Side-chain changes in a minibinder against a bacterial RNA methyltransferase

An exposed tyrosine marks the site considered here on bacterial ribosomal RNA small subunit methyltransferase H. It belongs to a patch of mixed nonpolar and charged side chains, while a second part of the site is rich in lysine and arginine.

Target sequence: MHHPVLLPEVINNLLIKKSGYYIDATFGEGGFAFEILKRGGKVLAIEWDEKQYQIGKVKYQKEIEEKRLKLINENFKKIKKIAQENNFFPVDGILFDLGISMKQLKESGRGFSFKKENEPLDMRISLKLKLKAADLINSLSQEKLYETFAKYSEEIHSLRLVENIILARAVKKIEKVKDLVEIIDKTLGKKDERAYQRIFQGLRITVNEEMENLKKGLEGAAAILNETGRIVVITFHSLEDRLVKNFVKNNNLHFLTKKPIVSKRFSYERSAKLRIISLN

Starting binder sequence: SDLEELGDKVEGFVDDSDATDYSYVRDIIQEAANKLSKSEVLPALFYIRFLLKEAEEEVANSSSGEDDDDEERILEIYRIAIELLEERLAELNQ

All structures and binding effects described here were computed, and none was measured. Each variant was made from the working design, meaning the best so far, and compared with it. The binder had 94 residues, so every higher residue number belongs to the target.

The first variant was G7M+F46L. Gly7 on binder helix 1 grazed Ile156, and Phe46 on helix 3 lay against Tyr146 and Leu159. Predicted binding was far weaker. Leu46 kept both partners and Met7 pressed on Ile156, but the binder's Leu3 and Glu4 lost hold of His157. The methionine may have displaced helix 1, though neither change was tested alone.

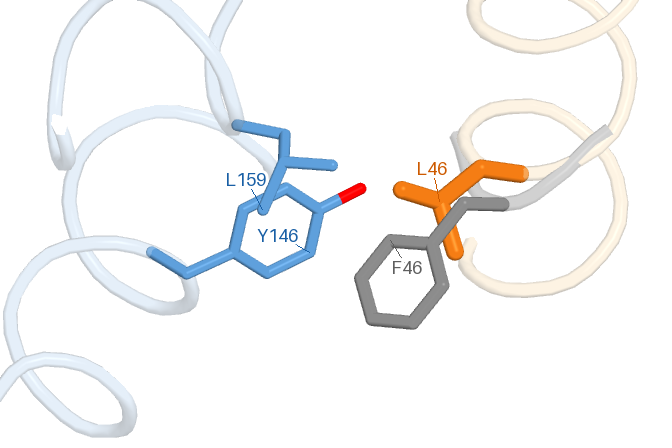
F46L beside Tyr146 and Leu159, with the old side chain gray, the new one orange and target residues blue. Dashes in these pictures mark polar contacts in a single prediction; a bond that most other predictions lack is treated as absent in the text.

In L6Y+Y47K+S63Q, Leu6 had no lasting contact and loop residue Ser63 only brushed Asn250. Tyr47 on helix 3 nestled among Ala150, Glu154, Glu155 and Ile156, hydrogen bonding to the Glu154 backbone. The predicted loss was large, and the binder could not be placed reliably. Trading a well-packed ring for a flexible, charged chain is a plausible cause, but the other changes may have contributed.

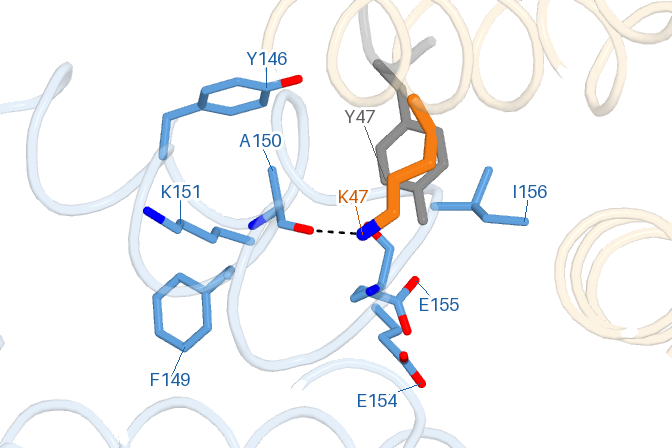
Y47K among target residues including Ala150, Glu154, Glu155 and Ile156.

D15E+F50L altered Asp15, at the edge of Ser238 and Arg242, and Phe50, which covered Tyr146, Glu147, Ala150 and Lys151. This variant badly underperformed in silico. It yielded no trustworthy complex, so contacts could not show whether one change or the pairing was responsible.

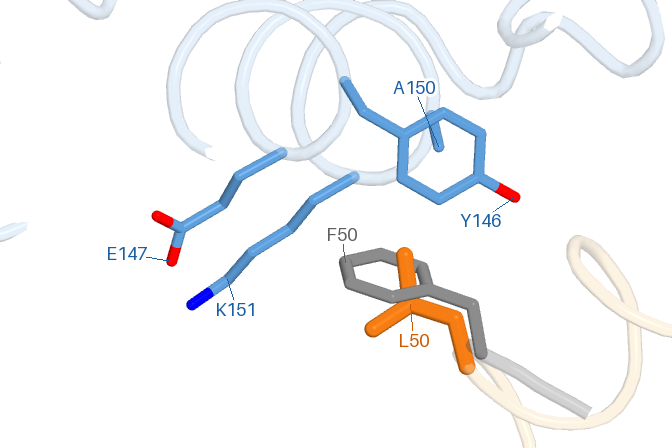
F50L facing target Tyr146, Glu147, Ala150 and Lys151.

S17E+F46K+Y47F combined a change at Ser17, a loop residue without a stable partner, with changes to the rings beside Leu159 and Ala150. Predicted binding was stronger, and this became the working design. Glu17 formed salt bridges with Lys245 and Arg275, a likely benefit on this basic surface. Lys46 still lay against Tyr146 and Leu159, presumably through its hydrocarbon stem. Phe47 gave up the hydrogen bond to Glu154 but kept the packing, and its backbone bonded to Tyr146.

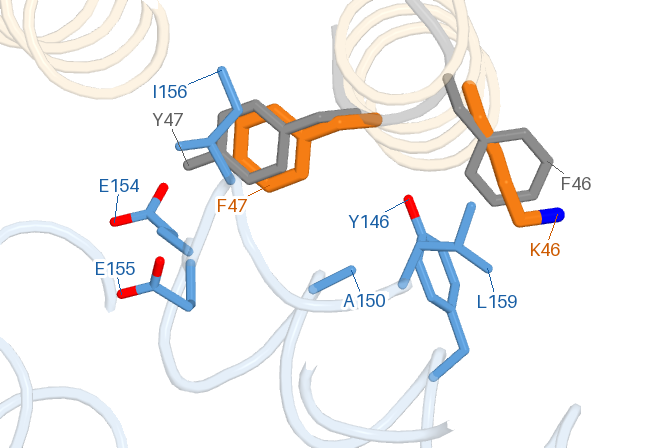
Y47F and F46K with target Tyr146, Ala150, Glu154, Glu155, Ile156 and Leu159.

Next came E4S+E40D. Glu4 on helix 1 touched His157 and paired with Lys190, but also sat near the acidic Asp192; Glu40 on helix 3 had no regular partner. The result was a predicted gain, and both changes were kept. Ser4 hydrogen bonded to His157, while Asp40 made no consistent contact here. A small neutral side chain may have suited position 4 by avoiding repulsion from Asp192.

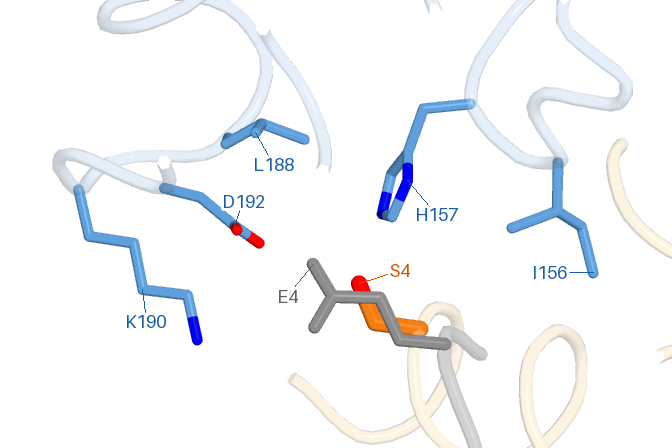
E4S near target His157, Lys190 and Asp192.

E17R+E71K reversed the charges of Glu17, paired with Lys245, and Glu71 on helix 4, paired with Lys249. It underperformed in silico. Both salt bridges gave way to neighboring positive charges, and the binder's Asp18 lost its bridge to Lys259. Repulsion from the basic patch is the likely explanation.

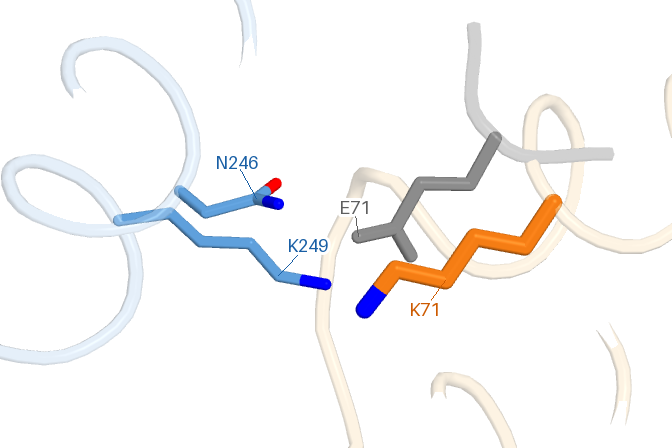
E71K beside target Asn246 and Lys249.

E11L+D67E replaced Glu11, which helix 1 held close to the similarly charged Glu154, and Asp67, a loop residue with no settled contact. The variant outperformed the working design in silico and took its place. Leu11 rested against Glu154, Glu67 skimmed Lys249, and Ser63 engaged Asn250 as Ser62 lost its bond there. Exchanging repulsion for packing at position 11 probably helped, though it was not isolated.

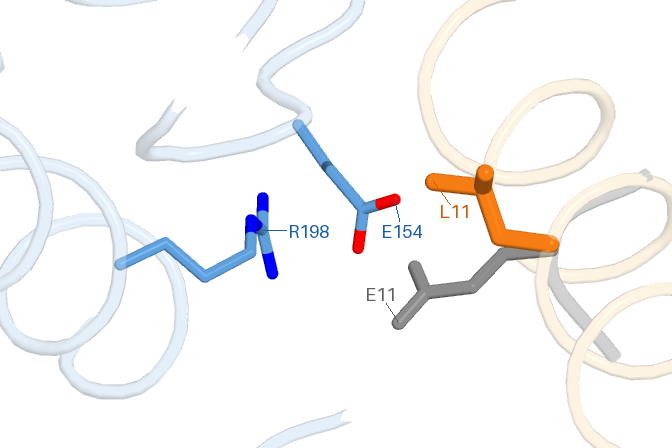
E11L with target Glu154 and Arg198.

In L3P+V14K+E71D, Leu3 had leaned on Ile156 and His157, Val14 had just reached Arg242, and Glu71 had paired with Lys249. Predicted binding was essentially unchanged, so the working design stayed. Pro3 kept both neighbors, Lys14 bonded to Glu154 and Ser238, and Asp71 bridged Arg242 and Lys249. The extra salt bridges brought no net benefit, perhaps because charged groups must shed water to pair.

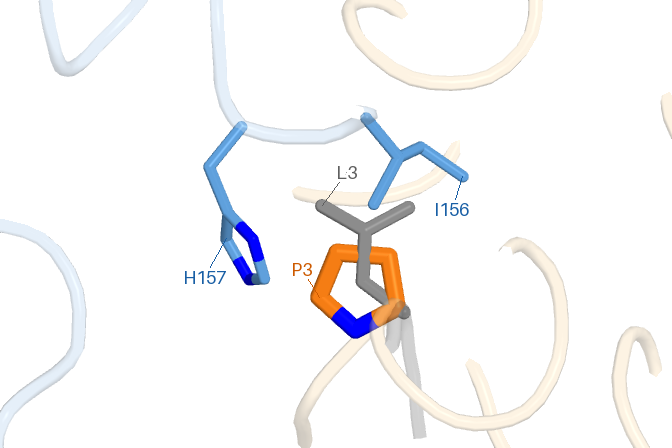
L3P against target Ile156 and His157.

V14Y+E17Q enlarged the valine near Arg242 and neutralized the glutamate that bridged Lys245 and Arg275. A predicted loss followed. Tyr14 settled against Ser238 and Arg242, but Gln17 held no lasting contact. Together with the earlier arginine variant, this suggested that position 17 benefits from a negative charge.

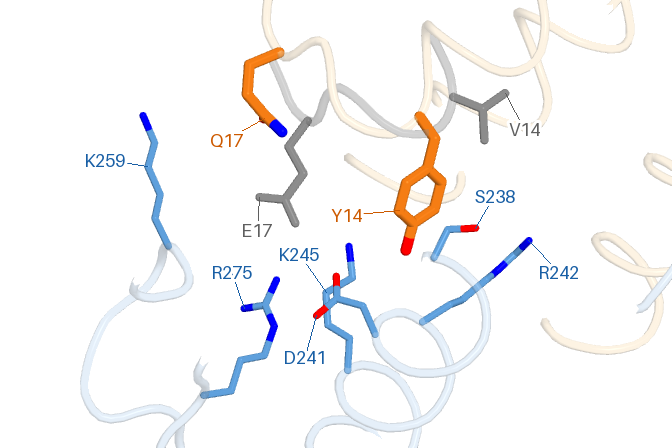
E17Q and V14Y near target Ser238, Arg242, Lys245 and Arg275.

D15N+P43D changed Asp15, in glancing contact with Ser238, Arg242 and Lys273, and Pro43 on helix 3, which rested on Leu159. The variant came out about level in silico and was not kept. Asn15 sat more closely against Ser238, whereas Asp43 only brushed Leu159 and Arg160. The two effects may have cancelled, or both may have been small.

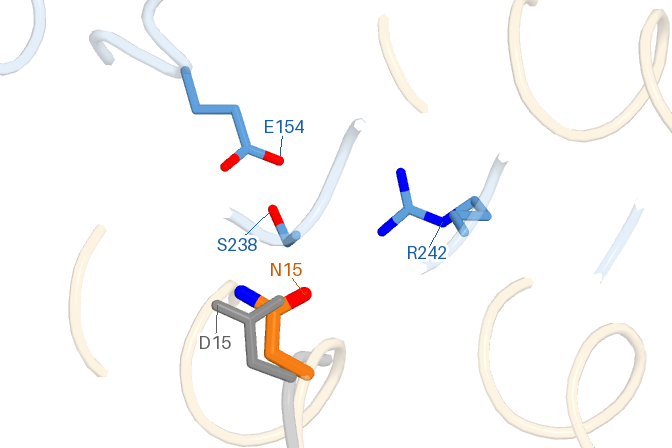
D15N with target Glu154, Ser238 and Arg242.

F50L+E71Q revisited the ring spanning Tyr146 to Lys151 and the glutamate paired with Lys249. There was no clear predicted gain or loss, and the working design stood. Leu50 reached only Tyr146, while Gln71 hydrogen bonded to Asn246 and Lys249, possibly compensating. Leucine was therefore tolerable at position 50 in this setting, so the large predicted loss with D15E+F50L cannot simply be assigned to it.

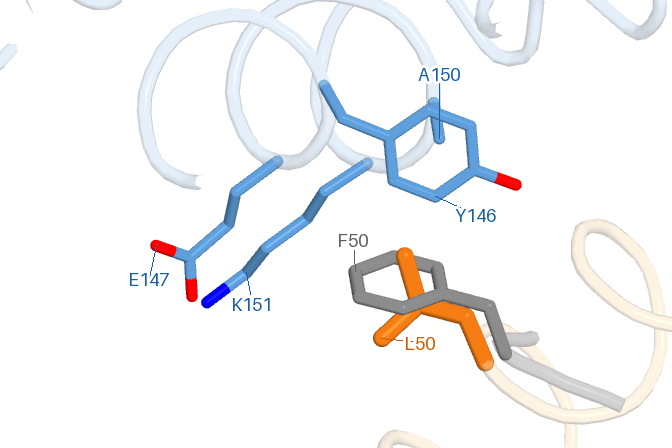
F50L alongside target Tyr146, Glu147, Ala150 and Lys151.

L3I+S62M+I74F involved Leu3, against Ile156 and His157, and two marginal contacts: loop residue Ser62 near Lys249 and Asn250, and Ile74 on helix 4 near Arg242. Predicted binding was weaker. Met62 lay against Lys249 and Phe74 against Arg242, but Ile3 lost His157, Ser63 lost Asn250, and the Glu66 backbone let go of Lys249. The added nonpolar bulk apparently did not repay these losses.

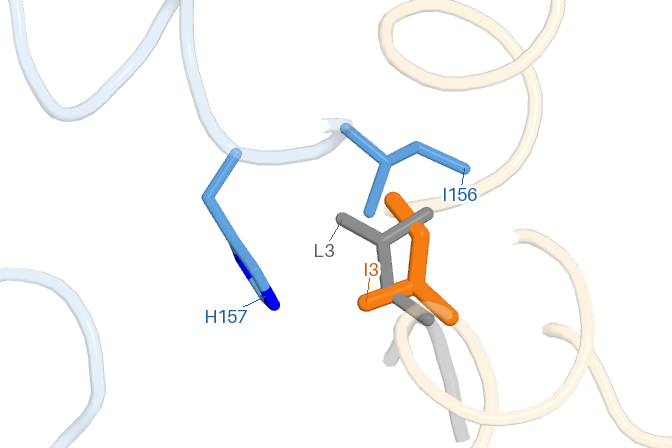
L3I next to target Ile156 and His157.

I28V+K46Y shortened Ile28 on helix 2, which had no persistent target contact, and replaced the lysine lying on Tyr146 and Leu159. It roughly matched the working design in silico and was set aside. Tyr46 touched the same pair, suggesting that a ring and a long lysine stem can serve similarly here.

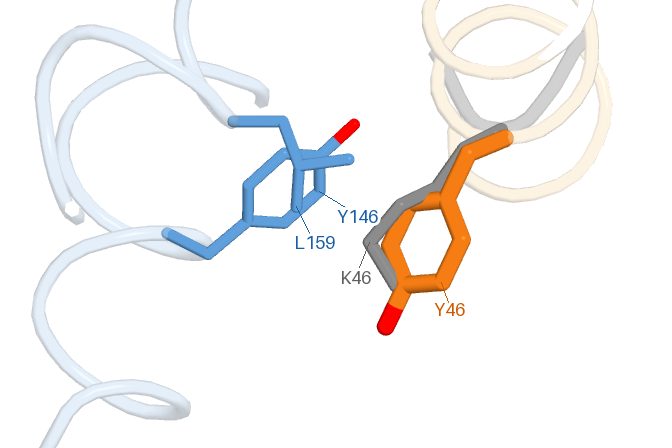
K46Y beside target Tyr146 and Leu159.

S63G+D68S altered two loop residues: Ser63, which touched Asn250 and bonded to it through its backbone, and Asp68, which grazed Lys249. Predicted binding hardly moved, and neither change was adopted. Gly63 largely withdrew from Asn250 while Ser68 closed on Lys249, perhaps an even trade.

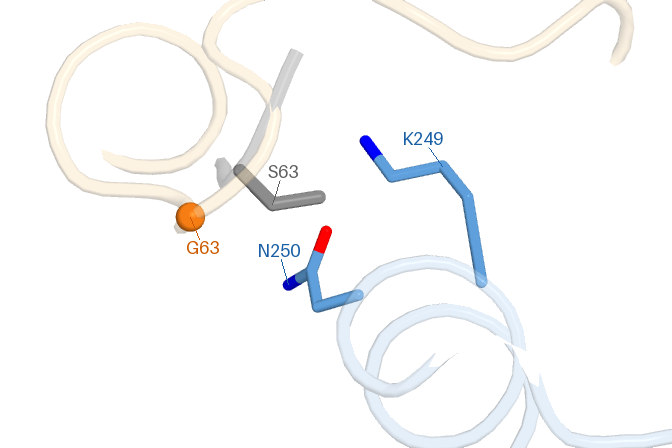
S63G near target Lys249 and Asn250.

The best design overall carried E4S+E11L+S17E+E40D+F46K+Y47F+D67E, and its predicted binding was far stronger than that of the start.

Final binder sequence: SDLSELGDKVLGFVDDEDATDYSYVRDIIQEAANKLSKSDVLPALKFIRFLLKEAEEEVANSSSGEEDDDEERILEIYRIAIELLEERLAELNQ

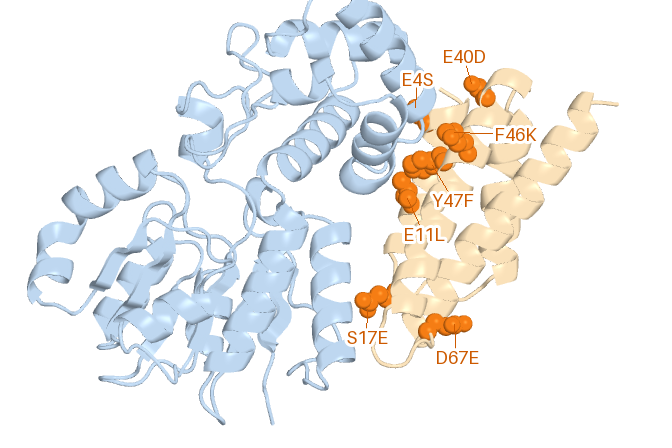
The final complex, with the target pale blue, the binder pale orange and side chains that differ from the start as orange spheres.

The predictions favor a binder that packs helix 3 against the target surface from Tyr146 to Leu159. Position 47 appears to want an aromatic ring, with no need for a hydroxyl. Position 46 accepts lysine or tyrosine, and phenylalanine at 50 gives broad coverage, although leucine passed in one combination. On helix 1, they favor leucine at 3 against Ile156 and His157, a small polar residue at 4 for His157, and a nonpolar residue at 11 beside Glu154.

Across the basic patch they favor acids, most clearly at 17, facing Lys245 and Arg275. The binder's Asp18, Asp70 and Glu71 added salt bridges there, though glutamine was also tolerated at 71, and elsewhere Asp40 paired with Arg160 in the final model. The features to avoid, each inferred from combined changes, are positive charges opposite Lys245 and Lys249, acids beside Glu154 or Asp192, lysine at 47, and added bulk that comes at the cost of contacts with His157 or Asn250.